# Nanobody swaps against a Nitrososphaerota phosphoglycerate mutase

The target was phosphoglycerate mutase from Nitrososphaerota, possibly a single domain of it.

Target sequence: MLSIFVDGSGGPDSGFGFFVKETGESFYKKEPGITNNQAEYMAIIEALKKYHNLQDEIVIYSDSKNTVSQLNHEFAINNSQLRLLAMEAWGLVAKYKNLKITWIPREKNMAGKMLGS

Starting nanobody (VHH), numbered sequentially along the chain: QVQLQESGGGLVQPGGSLRLSCAASGFSVSKYDMSWVRQAPGEGREWVSYINPSEDNIYYADSVKGRFTIARDNVKNTLYLLMDSLKSDDTAVYYCARRAVRESRDIVIRTTDVWGQGTQVTVSS

In silico complex, binder last:
Amino acid sequence: MLSIFVDGSGGPDSGFGFFVKETGESFYKKEPGITNNQAEYMAIIEALKKYHNLQDEIVIYSDSKNTVSQLNHEFAINNSQLRLLAMEAWGLVAKYKNLKITWIPREKNMAGKMLGS
Amino acid sequence: QVQLQESGGGLVQPGGSLRLSCAASGFSVSKYDMSWVRQAPGEGREWVSYINPSEDNIYYADSVKGRFTIARDNVKNTLYLLMDSLKSDDTAVYYCARRAVRESRDIVIRTTDVWGQGTQVTVSS
């Protein structure tokens, strides 16, 4: 089982990344010119690209209710840029044997601290 | 050769204290992100604490915050975990870990590339 915590932020220090609880591995990329929502999608996509060949149970934790609900087909996606990102994510999700994308409160999201510096 | 060796574990009563030590050889603890990770029987790993080289980024898991303190002695090349107010839920094997950082202009990747053998902490009433 891998528990993957994602974090994305827009603004002056926009970027995205993830942290894997079981291995301690992390990835962070600065990406200027993106919104909070775009950054969160990009964090999830980057994690999905890295771990899609594993047979283990994979859980991706995000503190964005919008992103999680959109990717789980619970909310509509009205923004065209986010819809393109969601389509890319769904194509990757289809490669997984046992995957969940789950919402968590921000205070429980390990990524914010573990991606520091 | 690069090695981490933990010590200081043992049996302790609830409410007690322990200091874990992690002696490093083959590298300087001052130059790496260093971590304490624990694993209880039948459970996944829990990242208990870490400290970066400049000590301006220190992490504690919510389960230990206020009770545990990570510290580093660069002269002795040793990482410590000071554990106070121990509970039965703290029973685990505690591992010291080194995280290598690979950094380019816009990407930072961290991997855990050295693990100690672990030290058992048992908190029992």
């Amino acid at each position: 089982m891998l528990s993957i915590f994602v974090d994305g932020s827009g603004g002056p220090d926009s970027g995205f990344g993830f942290f894997v609880k079981e291995t301690g591995e992390s990835f962070y990329k600065k990406e200027p010119g993106i919104t909070n929502n775009q950054a969160e999608y990009m964090a999830i996509i980057e994690a999905l690209k890295k771990y899609h060949n594993l047979q283990d149970e994979i859980v991706i934790y995000s503190d964005s209710k919008n992103t999680v609900s959109q990717l789980n087909h619970e909310f509509a996606i009205n923004n065209s840029q986010l819809r393109l990102l969601a389509m890319e994510a769904w194509g990757l999700v289809a490669k997984y044997k046992n995957l969940k994308i789950t919402w968590i409160p921000r205070e429980k999201n390990m990524a914010g601290k573990m991606l520091g510096s | 050769q690069v090695q981490l060796q933990e010590s200081g574990g043992g049996l302790v009563q609830p409410g007690g204290s322990l200091r874990l030590s992690c002696a490093a050889s083959g590298f300087s603890v001052s130059k790496y992100d260093m971590s304490w990770v624990r694993q209880a029987p039948g459970e996944g790993r829990e990242w208990v604490s870490y400290i970066n080289p400049s000590e301006d980024n220190i992490y504690y898991a919510d389960s230990v915050k206020g009770r545990f303190t990570i510290a580093r002695d660069n002269v002795k090349n040793t990482l410590y975990l000071l554990m106070d107010s121990l509970k039965s839920d703290d029973t685990a094997v505690y591992y010291c870990a080194r995280r290598a950082v690979r950094e380019s202009r816009d990407i930072v990747i961290r991997t855990t590339d050295v693990w100690g053998q672990g030290t058992q902490v048992t908190v029992s009433s």

All structures and binding effects described here were predicted by computer, and none was measured in a laboratory.

## CDR3 and the neighbouring CDR2

The first variant, Y59→H/R99→Y/T112→K, was predicted to be damaging relative to the starting design, which remained the incumbent. In CDR2, H59 kept the tyrosine's packing against target M114 but not against K113. In CDR3, R99 had hydrogen-bonded to target S26 and the G24 backbone, whereas Y99 engaged only G24. K112 preserved a bond to the target T23 backbone and added one from its own backbone to E25. No single swap could be blamed.

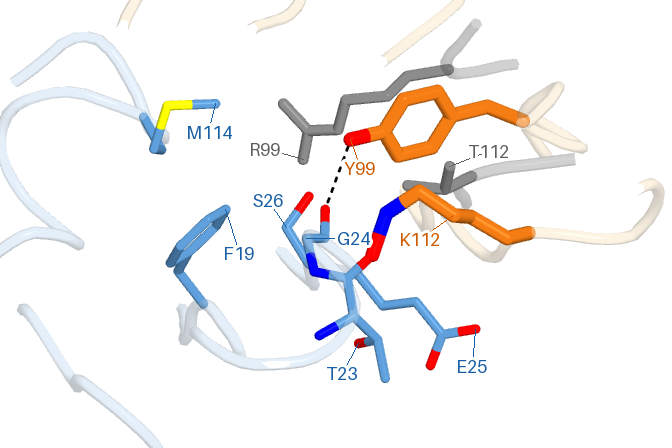
R99→Y and T112→K are shown with old side chains in gray, new ones in orange and target residues, including T23 through S26, in blue. Each close-up shows one of several predicted models, with close polar atoms joined by dashes; the description keeps to bonds found in a majority of the models.

E103→R, in CDR3, was predicted to be tolerated, leaving the incumbent in place. Neither side chain made a lasting contact with the target, which probably explains why reversing the charge mattered so little.

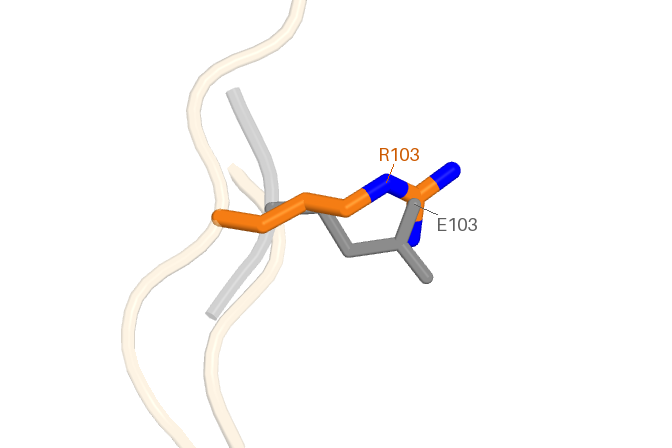
E103→R is shown with no target residue near enough to draw.

N52→K/I107→V/R110→Y was expected to hurt. In CDR2, K52 gave up a faint touch on target S117, while V107 in CDR3 still rested against target F27 and K29. Y110 kept the main-chain pairing with target S26 but lost arginine's hydrogen bonds to the backbone of G116 and S117, at the end of the target chain. Binder Y50 also lost its bond to the target K113 backbone.

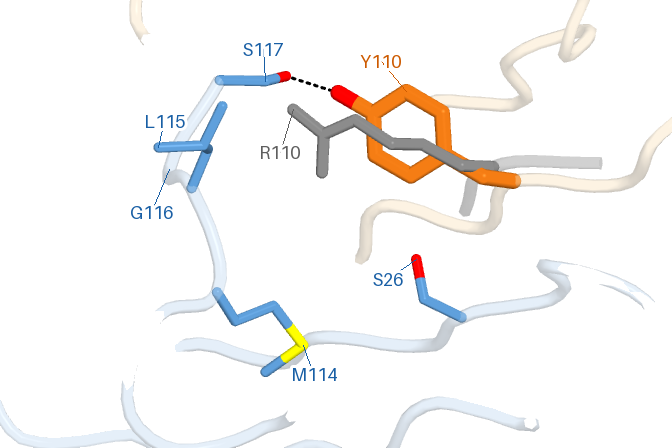
R110→Y is shown beside target S26 and M114 through S117.

N57→L/Y59→D/I107→Q was predicted to be severely damaging, and the nanobody could no longer be placed reliably on the target. In the incumbent, N57 only grazed the target, but Y59 lay against target K113 and M114, and I107 against F27 and K29. Making both packing residues more polar may have weakened two patches at once.

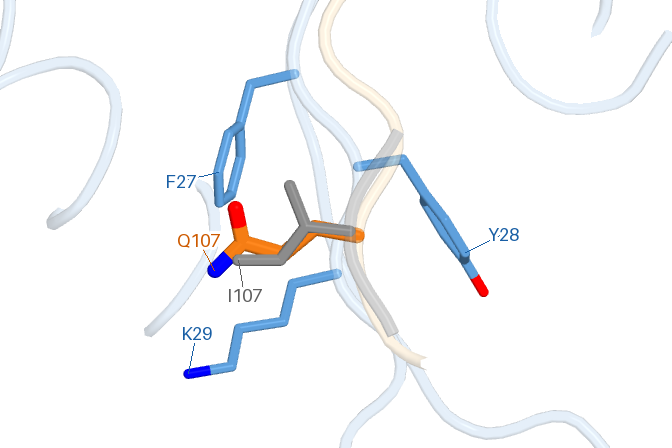
I107→Q is shown with target F27, Y28 and K29.

The double swap R99→L/R110→L was expected to hurt badly. Leucine's side chain has neither charge nor hydrogen-bond donors. L99 lost the bonds to target G24 and S26, and L110 lost those to target G116 and S117, retaining only its main-chain link to S26. Neither leucine found steady packing in return.

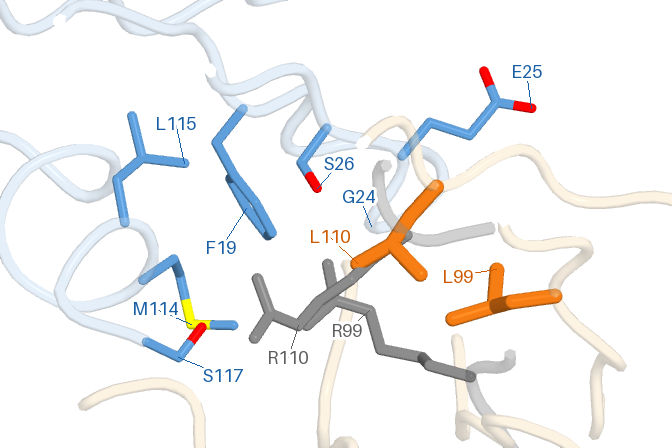
R99→L and R110→L appear with target residues including G24, S26 and S117.

## CDR2, position 110 and the target's C-terminal region

Y59→F/D106→I/R110→L was predicted to be highly damaging and gave no trustworthy binding geometry. The swaps removed a hydroxyl from the ring beside target K113 and M114, an acid from the residue whose backbone paired with target K30, and the arginine that reached the target's chain end. Their separate costs could not be resolved.

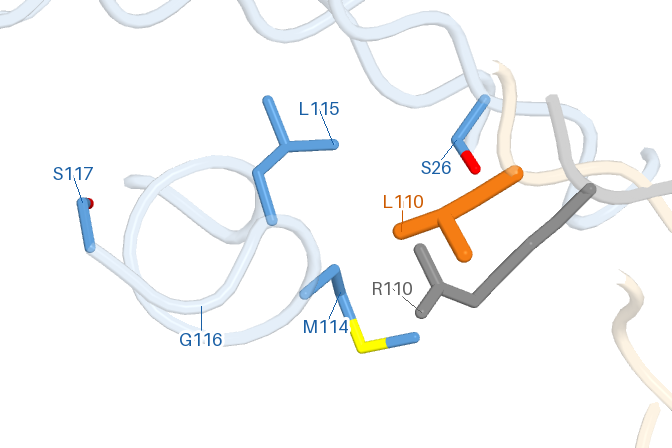
R110→L is shown near target S26, G116 and S117.

Within CDR2, Y50→F/Y59→I was expected to hurt. I59 still lay against target K113 and M114, and F50 packed against target M114 and S117. Lacking a hydroxyl, however, F50 could not make tyrosine's bond to the K113 backbone, and the contacts of framework residues R45 and W47 also shifted. Keeping the nonpolar packing was apparently not enough.

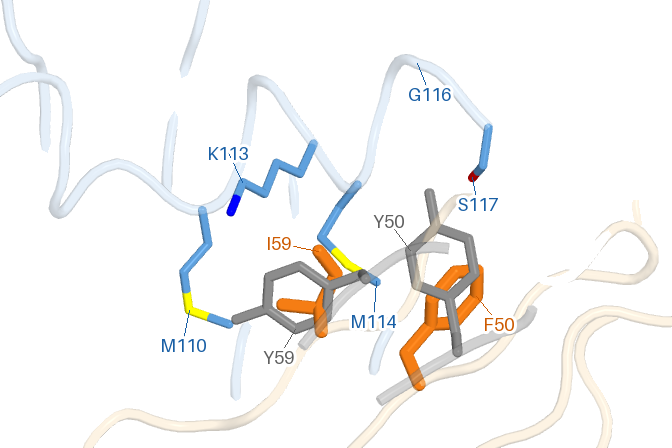
Y50→F and Y59→I appear with target residues including K113, M114 and S117.

N57→Q/R110→L was predicted to be very damaging, with no dependable model of the complex. N57 had only brushed target K113, G116 and S117, whereas R110 had hydrogen-bonded to the latter two. Every variant containing L110 had fared very poorly, which cast suspicion on that leucine, although it was never tried alone.

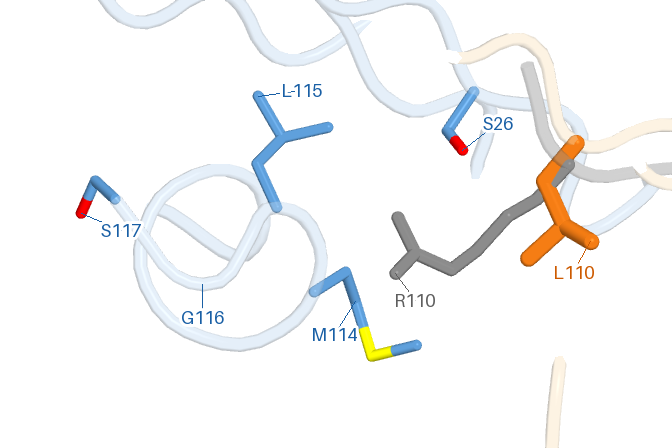
R110→L is drawn beside target S26 and M114 through S117.

I107→L/R110→K was predicted to be tolerated, roughly matching the incumbent without replacing it. L107 covered target F27 and K29 as isoleucine had. K110 kept the backbone pairing with target S26 but lost the bonds to G116 and S117. Those bonds therefore looked dispensable, and a long, positively charged side chain may have mattered more.

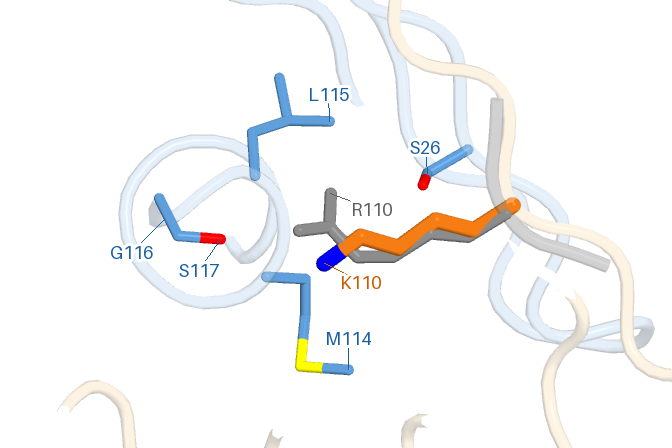
R110→K is shown with target S26, G116 and S117.

## CDR3 along target residues 23 to 30

I109→M/R110→N was expected to hurt considerably. M109 still packed against target F27, and N110 still paired with the S26 backbone, though it did not reach G116 or S117. Other hydrogen bonds also disappeared, from binder R45, Y50 and R99 to target E22, K113 and S26 respectively, suggesting a loosening well beyond the swapped positions.

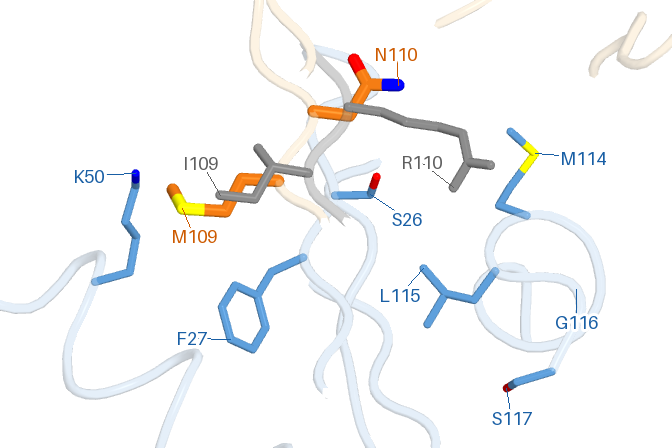
I109→M and R110→N appear with target residues including S26, F27 and K50.

R99→Y/I109→Q/R110→N was predicted to be advantageous and became the incumbent. Y99 traded arginine's bonds to target G24 and S26 for packing against G24 and a hydrogen bond to the T23 backbone. Glycine has no side chain, so a flat ring can approach it closely. Q109 stayed against target F27, and N110 kept only the S26 pairing. Binder W47 and T112 gained bonds from their own backbones to target K21 and E25. Both Y99 and N110 had appeared in losing variants, so the benefit seemed to depend on the combination.

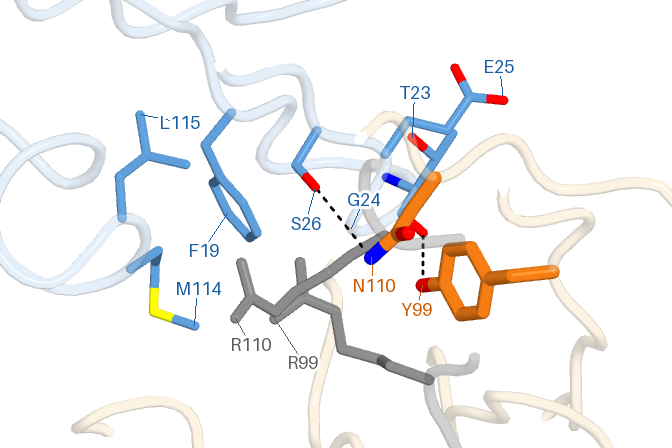
R99→Y and R110→N are shown with target residues including T23, G24 and S26.

Against this new incumbent, Y99→G/T111→V was predicted to be severely damaging, and the nanobody's placement became uncertain. Glycine removed the ring and hydroxyl that had engaged target G24 and T23. T111 had made only glancing contact with target E25 and K50, so the missing tyrosine was the likelier cause, though this variant did not isolate it.

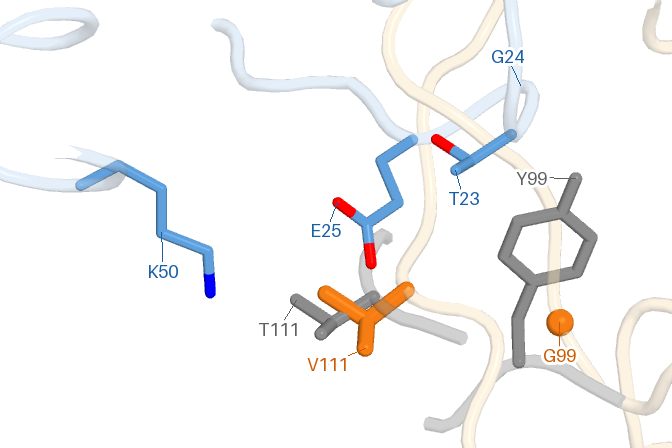
Y99→G and T111→V are laid onto the incumbent's pose, beside target T23, G24, E25 and K50.

Y59→P/Y99→R was expected to hurt. P59 preserved the contact with target M114, although proline constrains the backbone. The restored R99 bonded to the target G24 backbone but lacked tyrosine's packing there and its bond to T23. Binder T112 also lost a hydrogen bond to target E25.

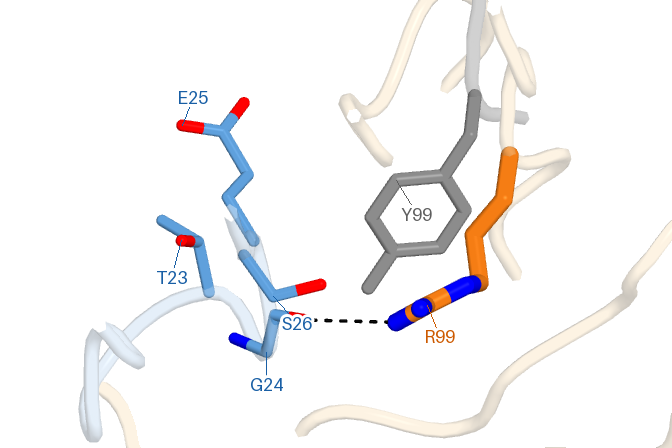
Y99→R is shown alongside target T23 through S26.

E103→R/I107→W was expected to help, and both swaps passed into the incumbent. Position 103 still had no stable partner on the target. W107 occupied isoleucine's place against target F27 and K29, where a broad indole could plausibly cover more of the phenyl ring and lysine's aliphatic stem. Since E103→R had been neutral in the starting design, tryptophan was the more likely contributor, though it was not tried alone.

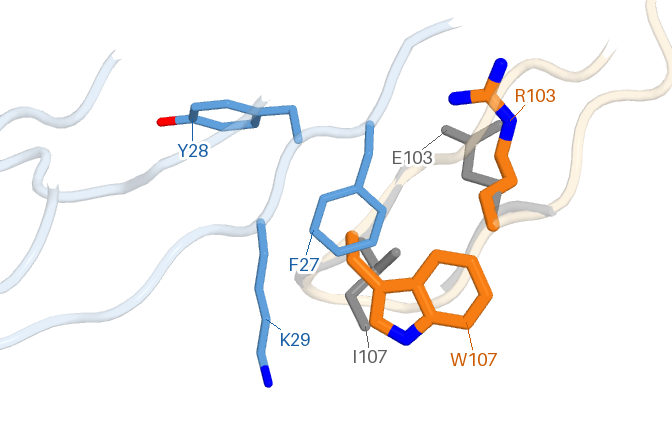
E103→R and I107→W appear with target F27, Y28 and K29.

The single swap Y99→T was predicted to be highly damaging. Threonine kept a hydroxyl but seemed too short to use it, and both the bond to target T23 and the packing against G24 vanished. Binder T112 again lost a bond to target E25, and new contacts from binder W47 and N110 did not compensate. This was the most direct evidence for the value of Y99.

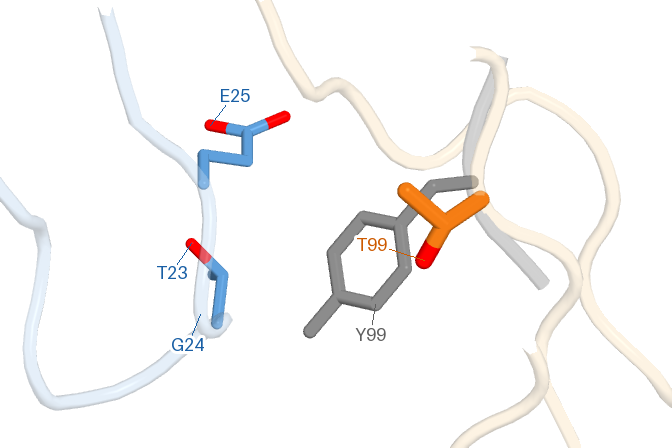
Y99→T is shown next to target T23, G24 and E25.

Q109→Y/T112→R was expected to hurt greatly. Y109 touched more of the target, adding S26 and K50 to F27. However, T112 had nestled against target T23 and bonded to E25 through both backbone and side chain, whereas R112 merely skimmed those residues. Framework W115 lost its packing against T23 too. The long arginine may have fitted poorly where threonine had sat snugly, though the tyrosine could also have contributed.

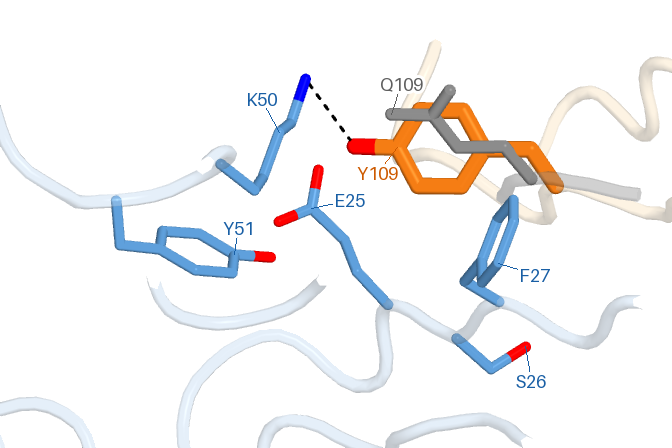
Q109→Y is drawn with target E25, S26, F27, K50 and Y51.

N110→R, restoring the starting residue, was predicted to be advantageous and gave a new incumbent. Both residues showed only the main-chain pairing with target S26, so the contacts did not explain the gain. A favorable effect of positive charge would be consistent with the earlier tolerance of lysine.

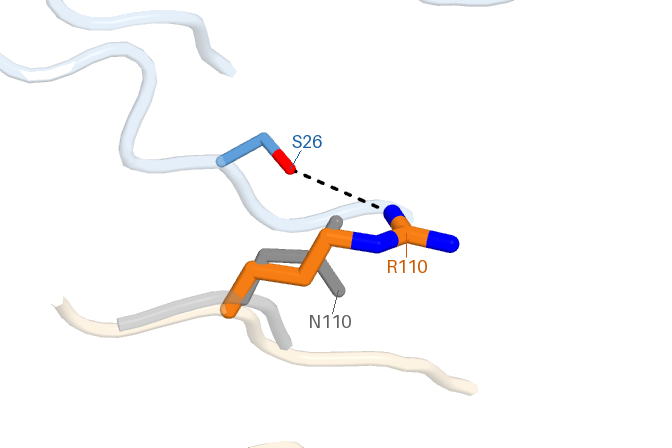
N110→R is shown with target S26.

V29→I/Y99→G/W107→I was predicted to be very damaging and yielded no credible bound arrangement. Binder V29, in CDR1, had no persistent target contact. The other swaps stripped the aromatic rings from beside target T23 and G24 and from the F27 and K29 patch, which probably accounted for the loss.

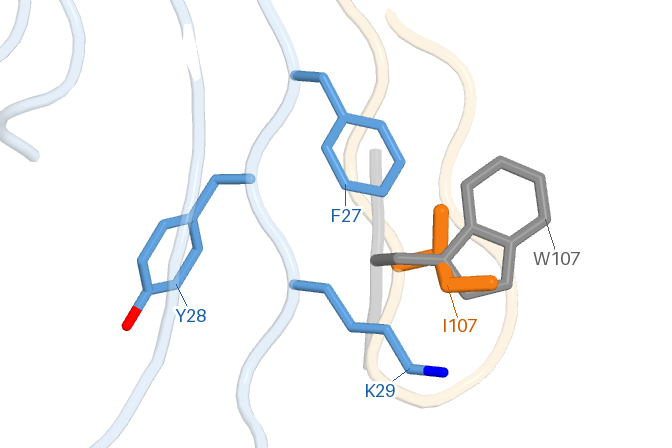
W107→I is shown beside target F27, Y28 and K29.

## The whole interface

The best design carried R99→Y/E103→R/I107→W/I109→Q, with R110 back in place. It was predicted to be far better than the starting nanobody, and its interface was modelled with confidence.

Final sequence: QVQLQESGGGLVQPGGSLRLSCAASGFSVSKYDMSWVRQAPGEGREWVSYINPSEDNIYYADSVKGRFTIARDNVKNTLYLLMDSLKSDDTAVYYCARYAVRRSRDWVQRTTDVWGQGTQVTVSS

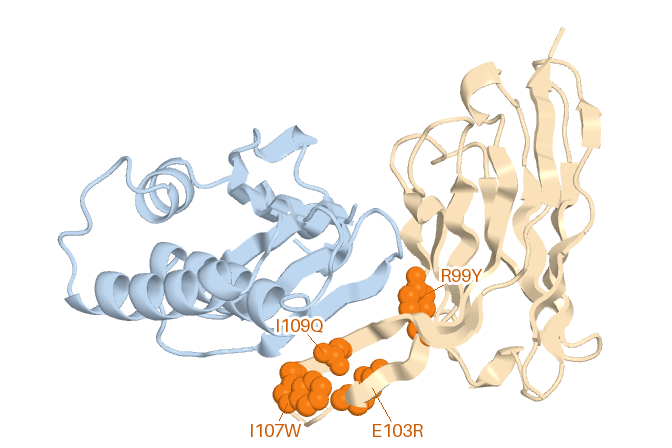
The final complex is shown with the target in pale blue, the binder in pale orange and side chains that differ from the start as orange spheres.

The predictions favored a CDR3 running alongside the target's strand, with the backbones of binder D106, V108 and R110 paired to target K30, Y28 and S26. Around that pairing, they favored tyrosine at 99 against target T23 and G24, a large hydrophobic residue at 107 over target F27 and K29, and compact, hydroxyl-bearing threonine at 112 beside target T23 and E25. Arginine was preferred to asparagine at 110, and glutamine sufficed at 109 against target F27.

Outside CDR3, binder W47 packed against target F19, G24 and M114, and binder Y59 against M114. Framework R45, E46 and W115 met the target's K21 to T23 loop, and D62 formed a salt bridge with target K113.

The predictions argued most clearly against small residues at 99. On evidence from combined swaps only, they also disfavored leucine at 99 or 110, long basic residues at 112, and replacing the CDR2 tyrosines at 50 and 59.